# Editing an antibody Fv against an N-acetyltransferase domain-containing protein

The target was an N-acetyltransferase domain-containing protein: MTDGRGELIDKADENRFEQDFNSEGGAGQVWADYAVRGDARMILHVEADHALRGSGAAGRFMQALAERARETGMKLYPQCSYAVAWHKRHPDYDDVLA

The starting Fv, numbered sequentially along each chain: VH: QVQLQESGPGLVKPSETLSLTCTVSGFSVSEASWHWVRQAPGKGLEWLGVIIFAGNTAYNTPFTSRLTISVDTSKNQFSLKLSSVTAADTAVYYCARLDKTTLQHWGQGTLVTVSS VL: EIVLTQSPDFQSVTPKEKVTITCRASQSVGLAVHWYQQKPDQSPKLLIKHTSTLQSGIPSRFSGSGSGTDFTLTINSLEAEDAATYYCQQYDYLPWTFGQGTKLEIK

Here is the predicted structure of the unmutated complex.
Amino acid sequence: MTDGRGELIDKADENRFEQDFNSEGGAGQVWADYAVRGDARMILHVEADHALRGSGAAGRFMQALAERARETGMKLYPQCSYAVAWHKRHPDYDDVLA
Amino acid sequence: QVQLQESGPGLVKPSETLSLTCTVSGFSVSEASWHWVRQAPGKGLEWLGVIIFAGNTAYNTPFTSRLTISVDTSKNQFSLKLSSVTAADTAVYYCARLDKTTLQHWGQGTLVTVSS
Amino acid sequence: EIVLTQSPDFQSVTPKEKVTITCRASQSVGLAVHWYQQKPDQSPKLLIKHTSTLQSGIPSRFSGSGSGTDFTLTINSLEAEDAATYYCQQYDYLPWTFGQGTKLEIK
């Protein structure tokens, strides 16, 4: 089961990672705004569409982003409070932190 | 609400280290990333750097050898040290927290003068 | 390093006039530009985020537009309280950079 989620997309012209989710609670998007530094991305903000609040989609988005970073060699700088808290709870992804 | 306040000496001698502290209230310093920006008298704003989660830093290129940003979670503070200062480092220094993509929470700024 | 060049550096304007401030980036920054207002002896204040989104609490006479390398801040009917220095900032690439500033004075 794909967890009712779309593929993680890097919209580089908008400095934004985004991912669609489709769950029983509703459908929508989670996204992260970022700034670029070489191979690294500073995660400035993470937000989910209102229909996805409380669904776990933002956490699944963060995991997809961290796994993409691991696969590609990209490094993440979590700066916003949500991304910081997520990485504190998931030290098994410390290898993708810049 | 989040409040930031800079503190430190207003006068620093050339070749010495400029040291400033930003005291954070209304938000935990351990839960975000923190920025320093300065403004030389009569000049524009210059981004200096940031300290992010895990303790990693990103510094503006001219400062990579002289700048250290650190966090003290027990005092809910973060700090700036700039070594080997010259008159060119005379500026108002601001601490700031990013909110989404914007530097929306700023301290009042503190003037540091580098002079003999 | 992305250089932002504002125009004009300074403008003296009559209340109720329309004011246009431009910001040109040395390379494309997409839509990743914010605008700040700074009054004397104060810290900067966010006006416009992400090229065109008005920050909560900012009067509707302020607006922003642009993309790529060319950005504009517009004040549609200037008020005396708008006398300040205005800065654009790019947040596309580290290091973040600001324009040199545009100072507005009221006649």

All structures and binding outcomes described here came from computation, and none was measured.

## Heavy-chain T101H

The first mutant replaced threonine 101 in CDR-H3 with histidine. The starting design could not be placed reliably on the target, so the threonine's contacts were unknown.

Predicted affinity was lower. The mutant's placement was also uncertain, leaving no contacts to explain the drop, and the starting design remained the incumbent.

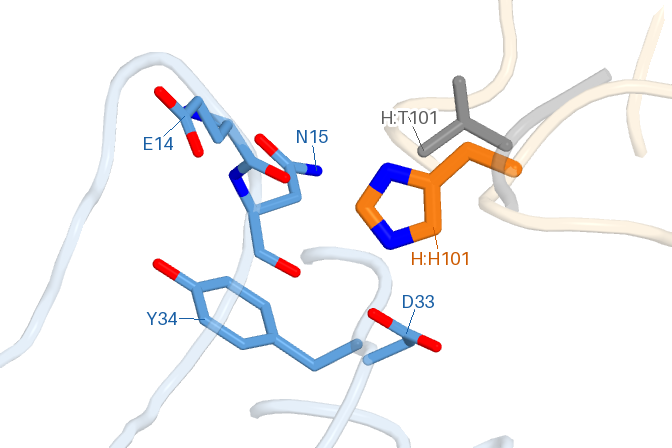
Heavy-chain T101H, with the old binder laid onto the new pose, the old side chain in gray, the new one in orange and target E14, N15, D33 and Y34 in blue. Each close-up shows one of several predicted models, with close polar atoms joined by dashes; the discussion ignores those that don't recur across predictions.

## Heavy-chain S33N/L98Q

This mutant put amide side chains at position 33 in CDR-H1 and position 98 in CDR-H3. Neither original residue had contacts that could be trusted.

Computed binding went down. Again no dependable complex emerged, and the loss could not be assigned to either edit.

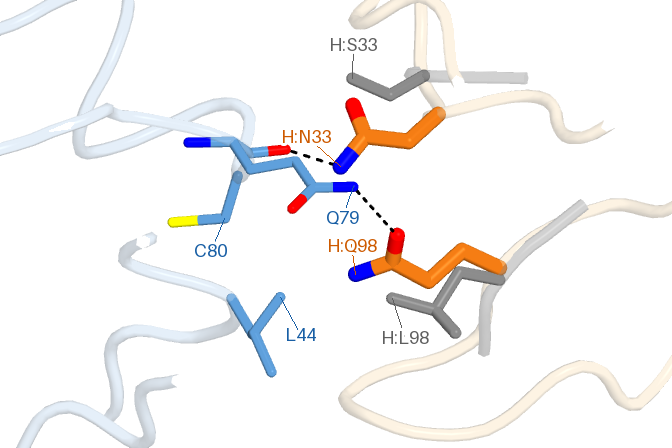
Heavy-chain S33N/L98Q near target L44, Q79 and C80, with the old binder laid onto the new pose.

## Heavy-chain N56M and light-chain D92A

An asparagine in CDR-H2 became methionine, and an aspartate in CDR-L3 became alanine. What they had touched was likewise unknown.

Predicted affinity was far higher, and this mutant became the incumbent, now with a well-defined pose. Heavy-chain M56 lay against target Y77, P78, L97 and A98, a largely nonpolar patch suited to its flexible, oily side chain. The backbone of light-chain A92 hydrogen-bonded to target N15 and to the backbone of target V36. Covering the patch may have helped, as may removing a charge beside the paired backbones, but the edits were not tested separately.

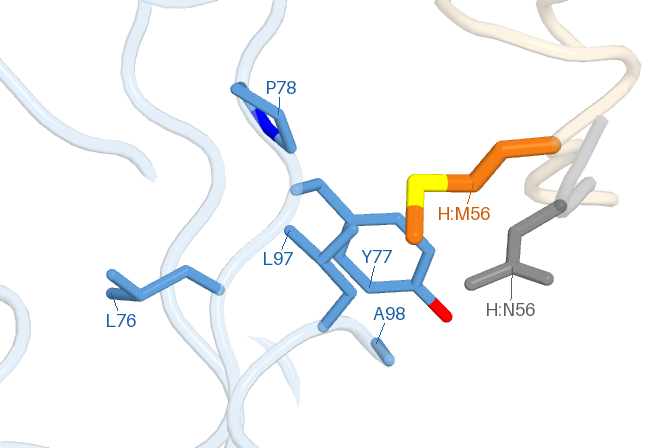
Heavy-chain N56M with target L76, Y77, P78, L97 and A98.

## Heavy-chain Y59L

Tyrosine 59 in CDR-H2, whose backbone hydrogen-bonded to target R37, was changed to leucine.

The predicted effect was positive, and the edit was carried forward. Leucine kept the same bond, which needs no particular side chain, while heavy-chain F53 lost its contact with target H87. These contacts did not explain the gain.

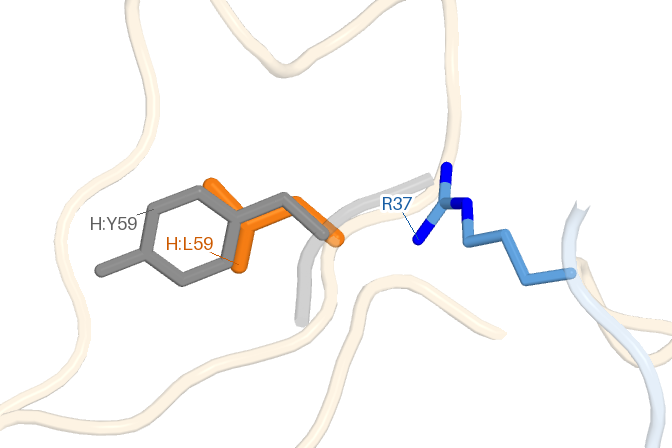
Heavy-chain Y59L with target R37.

## Heavy-chain V50Y/L98N

Valine 50 in CDR-H2, which only grazed target M42 and Q79, became tyrosine. Leucine 98 in CDR-H3, which rested on Q79, became asparagine.

Computed binding went down sharply. The tyrosine packed against target M42, and the asparagine added a hydrogen bond to its contact with Q79. However, heavy-chain H35 lost its own bond to Q79, and heavy-chain I52 came away from target Y77. The large ring may have crowded its neighbours, or the loss of leucine's nonpolar surface may have mattered.

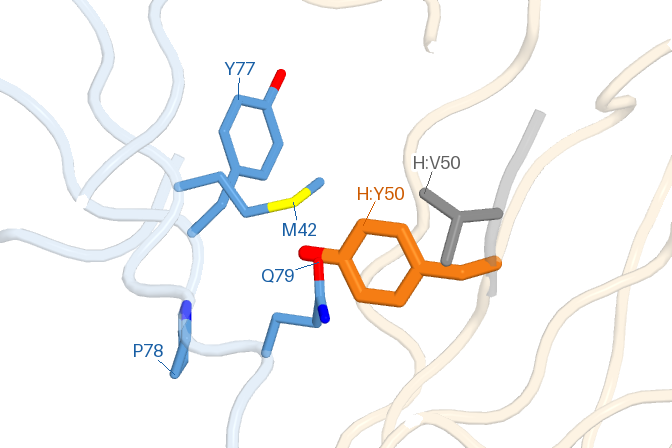
Heavy-chain V50Y with target M42, Y77, P78 and Q79.

## Heavy-chain A58W

Alanine 58 in CDR-H2 sat against target Y77. This mutant exchanged it for tryptophan.

Predicted affinity was lower than the incumbent's. The tryptophan lay on target R37 instead, and heavy-chain H35, F53 and M56 lost their respective interactions with target Q79, K88 and P78. A bulky ring in place of a methyl group probably disturbed the fit of the surrounding loops.

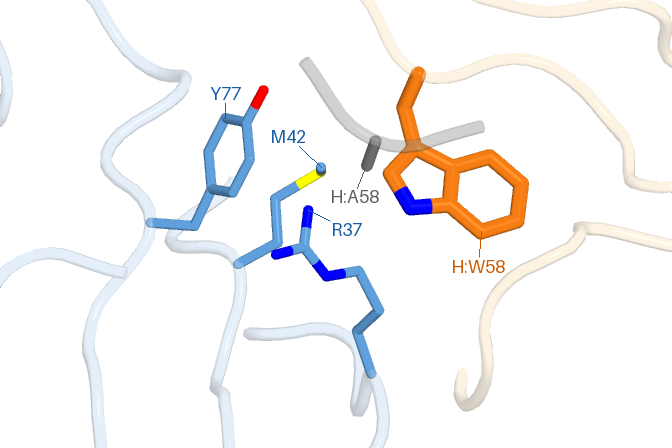
Heavy-chain A58W with target R37, M42 and Y77.

## Light-chain L31T

Leucine 31 in CDR-L1, which had no lasting contact with the target, became threonine.

The predicted effect was neutral, so the incumbent stayed. Threonine found no consistent partner either, suggesting that this side chain contributed little to the interface.

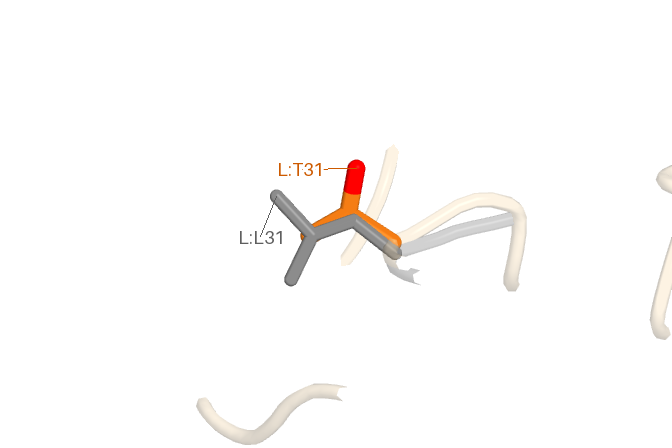
Light-chain L31T, with no target residue close enough to be drawn.

## Heavy-chain F53V

Phenylalanine 53 in CDR-H2 leaned on V84 and K88 in a target helix. It was replaced with valine.

Computed binding went down. Valine only brushed target V84, although heavy-chain V50 gained packing against target M42. The shorter side chain probably could not cover the nonpolar surface that V84 and the stem of K88 had offered the ring.

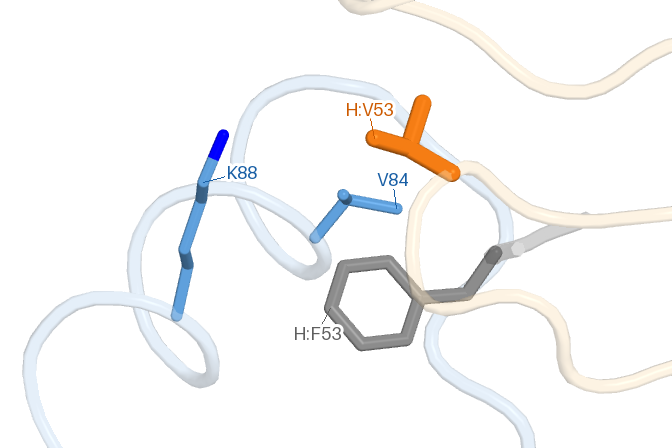
Heavy-chain F53V with target V84 and K88.

## Heavy-chain S33I

Serine 33 in CDR-H1, tucked against Q79 in a target loop, became isoleucine.

The predicted effect was strongly negative. Isoleucine still touched Q79, and heavy-chain K100 gained a salt bridge with target E47. But heavy-chain H35 lost its bond to Q79, and heavy-chain M56 lifted off target P78 and L97. The branched side chain was probably too large for this spot and shifted the nearby interface.

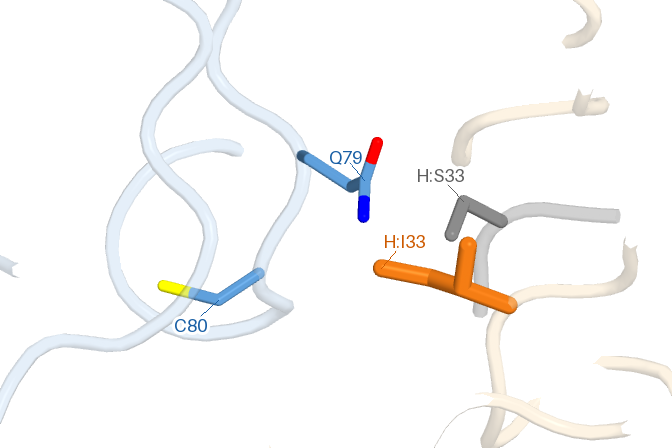
Heavy-chain S33I with target Q79 and C80.

## Light-chain W96Q

Tryptophan 96 in CDR-L3 packed against L44 on a target strand. This mutant put glutamine there.

Predicted affinity came out lower. Glutamine made no persistent contact with the target. A smaller, polar side chain was presumably a poor substitute for a broad ring covering a leucine.

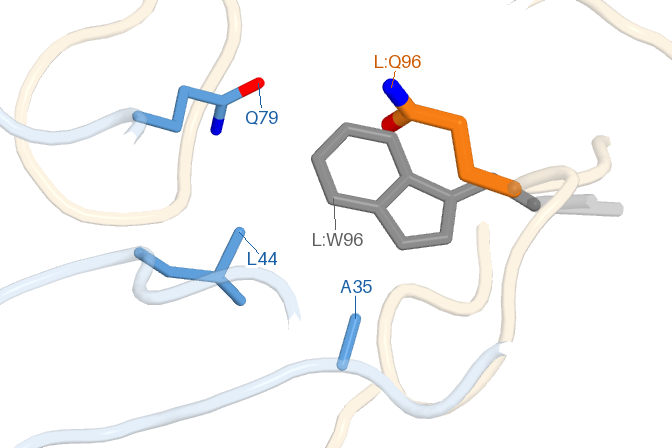
Light-chain W96Q with target A35, L44 and Q79.

## Heavy-chain T57V

Threonine 57 in CDR-H2, in glancing contact with target Y77, became valine.

Computed binding held about level, and the edit was not kept. Valine grazed Y77 in the same way. The two side chains have nearly the same shape, so threonine's hydroxyl apparently added little.

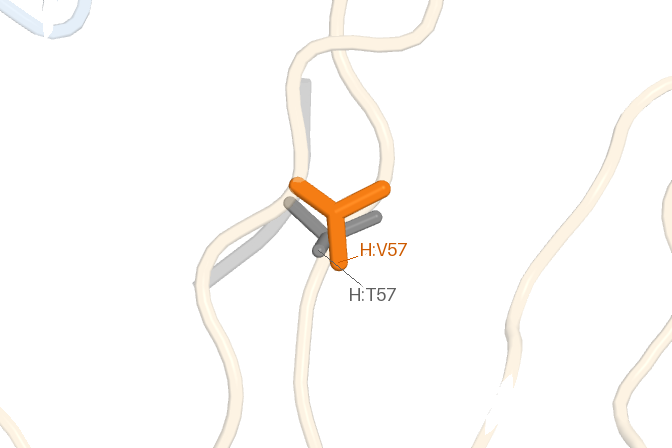
Heavy-chain T57V, with no target residue close enough to be drawn.

## Heavy-chain K100L

Lysine 100 in CDR-H3 lay against target H45. It was swapped for leucine.

Predicted affinity was essentially unchanged, and the incumbent stood. Leucine also packed against H45, suggesting that this contact relied on carbon atoms more than charge. Heavy-chain H35 lost its bond to target Q79 here too, so that loss alone probably did not account for the earlier drops.

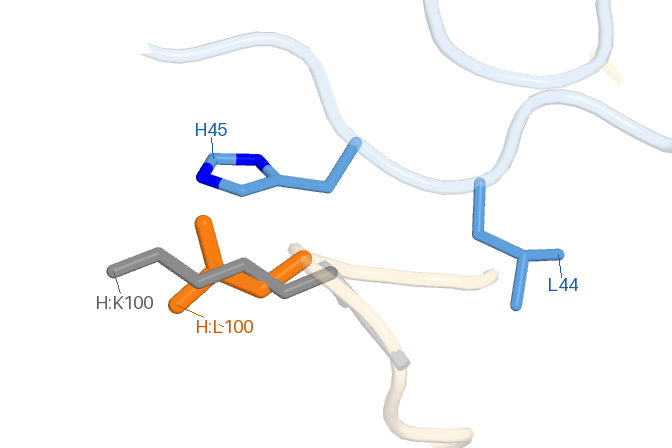
Heavy-chain K100L with target L44 and H45.

## Light-chain Y91L

Tyrosine 91 in CDR-L3, which rested on target L44, became leucine.

The predicted effect was negligible, and tyrosine stayed. Leucine only skimmed target Y34, A35 and L44, and heavy-chain F53 lost contact with target K88. The tyrosine's closer packing seemed to be dispensable.

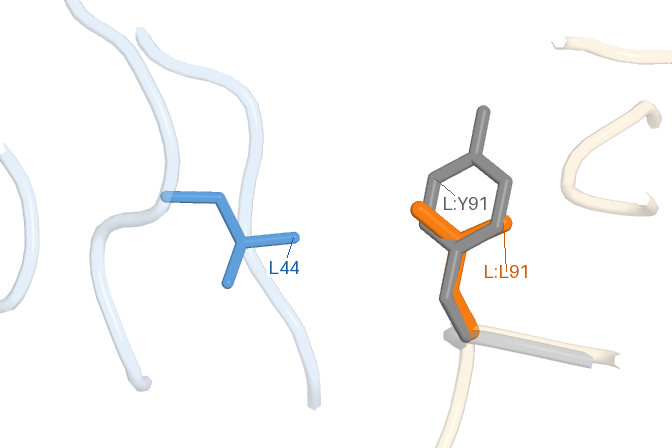
Light-chain Y91L with target L44.

## Heavy-chain T57I and light-chain L94P

Heavy-chain T57, which grazed target Y77, became isoleucine, while light-chain L94 in CDR-L3 became proline. The leucine had packed against target R37 and M42, with its backbone hydrogen-bonded to that of target V36.

Computed binding went down steeply, and the Fv could no longer be placed with confidence. Proline was the likelier cause, since it lacks a backbone NH and restricts loop shape, either of which could disrupt pairing with a strand. Valine had also been tolerated at heavy-chain position 57, though neither of these edits was tried alone.

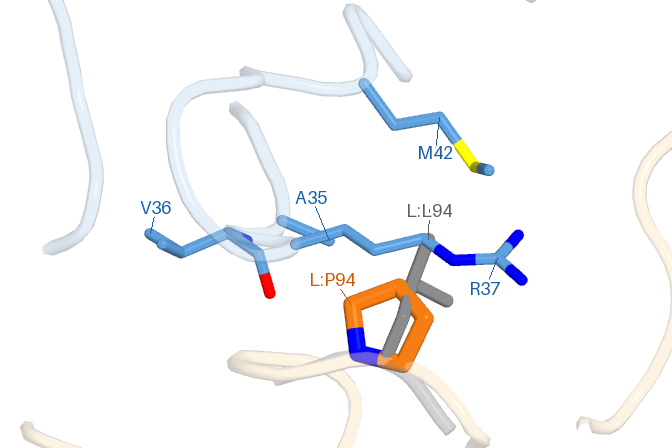
Light-chain L94P with target A35, V36, R37 and M42.

## Light-chain Y91I

This mutant changed the CDR-L3 tyrosine on target L44 to isoleucine.

Predicted affinity stayed close to the incumbent's, and the edit was left behind. Like leucine, isoleucine made only light contact with target Y34, A35 and L44. An aliphatic side chain apparently served about as well as the ring.

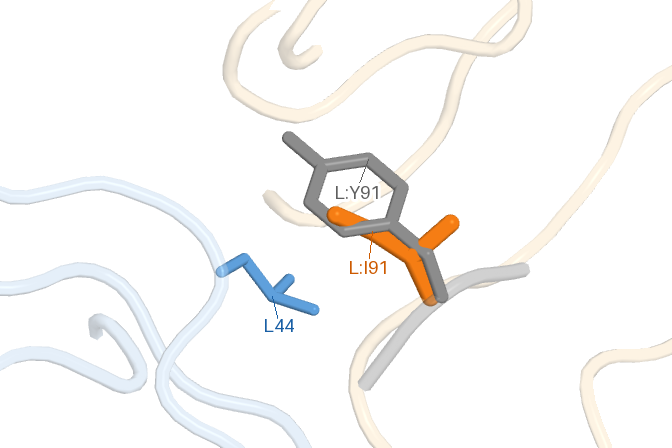
Light-chain Y91I with target L44.

## Heavy-chain L98D and light-chain L94F

Heavy-chain L98 in CDR-H3, which lay on target Q79, became aspartate. Light-chain L94 in CDR-L3, which paired with the backbone of target V36 and touched R37 and M42, became phenylalanine.

Predicted affinity was much lower. Phenylalanine kept those contacts and added target A35. Aspartate hydrogen-bonded to Q79 but no longer packed against it, and heavy-chain H35 lost its bond there. Partly burying a charge may have cost more than the new bond returned, although crowding by the phenylalanine could not be excluded.

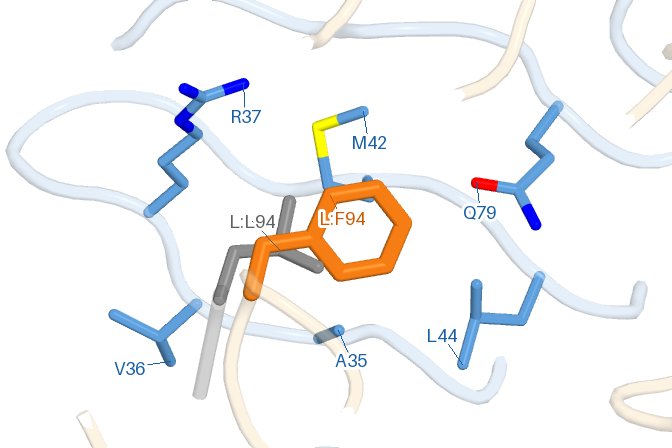
Light-chain L94F with target A35, V36, R37, M42, L44 and Q79.

## Light-chain G30I

Glycine 30 in CDR-L1 just reached target D13. It was replaced with isoleucine.

Computed binding went up, and this mutant became the incumbent. Isoleucine lay along the target loop formed by D13, E14 and N15. Even polar residues offer backbone and side-chain carbons to pack against, and the added contact surface probably explained the gain.

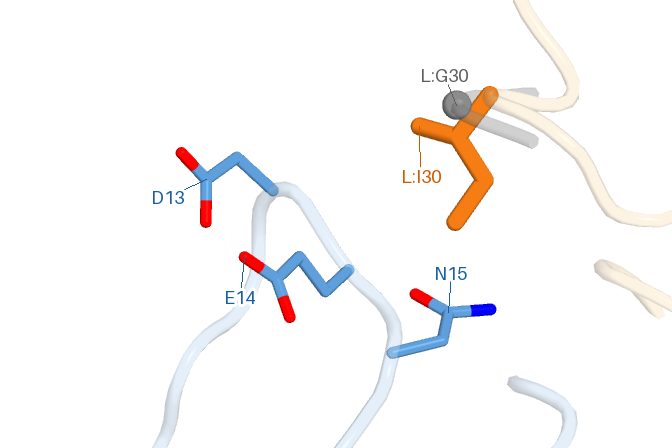
Light-chain G30I with target D13, E14 and N15.

## Heavy-chain S33I/F53V

This mutant combined isoleucine at position 33 in CDR-H1 with valine at position 53 in CDR-H2. In the new incumbent, the serine packed against target Q79 and hydrogen-bonded to its backbone, while the phenylalanine only brushed target P78 and L97.

The predicted effect was large and negative. Isoleucine kept the packing but, lacking a hydroxyl, lost the bond, and valine had no stable contact. Judging from the single mutants on the previous incumbent, S33I probably did more of the damage.

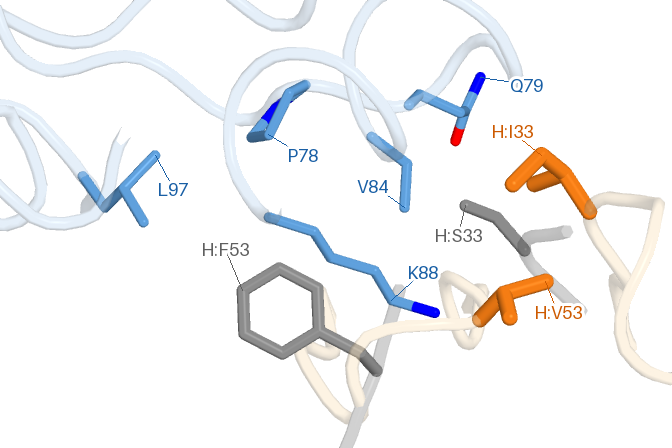
Heavy-chain S33I/F53V with target P78, Q79, V84, K88 and L97.

## Heavy-chain N56M/Y59L with light-chain G30I/D92A

The best-ranked design of the series carried these four edits: VH: QVQLQESGPGLVKPSETLSLTCTVSGFSVSEASWHWVRQAPGKGLEWLGVIIFAGMTALNTPFTSRLTISVDTSKNQFSLKLSSVTAADTAVYYCARLDKTTLQHWGQGTLVTVSS VL: EIVLTQSPDFQSVTPKEKVTITCRASQSVILAVHWYQQKPDQSPKLLIKHTSTLQSGIPSRFSGSGSGTDFTLTINSLEAEDAATYYCQQYAYLPWTFGQGTKLEIK

Its predicted affinity was far higher than that of the start, and its interface was modelled with confidence.

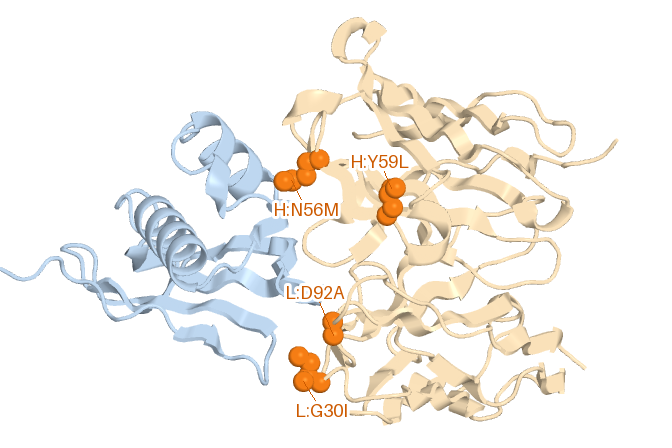
The whole final complex, with the target in pale blue, the binder in pale orange and the side chains that differ from the start as orange spheres.

## What this target wants from a binder

On the heavy chain, the predictions favored nonpolar side chains around target Y77, P78 and L97, supplied by I52, M56 and a small A58. Target Q79 was surrounded by heavy-chain S33, H35, I52 and L98, with the small, hydrogen-bonding serine strongly preferred to isoleucine. Phenylalanine beat valine at heavy-chain position 53, although its contacts varied, and leucine beat tyrosine at position 59 for no evident reason.

On the light chain, they favored a CDR-L3 backbone able to pair with target V36 through A92 and L94, a broad ring at position 96 over target L44, and isoleucine at position 30 against the target's D13 to N15 loop. Light-chain positions 31 and 91 and heavy-chain positions 57 and 100 tolerated the single edits tried.

The predictions argued against bulk at heavy-chain positions 33 and 58. Less certainly, because the edits came in pairs, they also disfavored tyrosine at heavy-chain position 50, polar or charged residues at heavy-chain position 98, and proline or phenylalanine at light-chain position 94. A new hydrogen bond or salt bridge was not enough to raise predicted affinity in mutants that also gave up packing around target Y77 to Q79.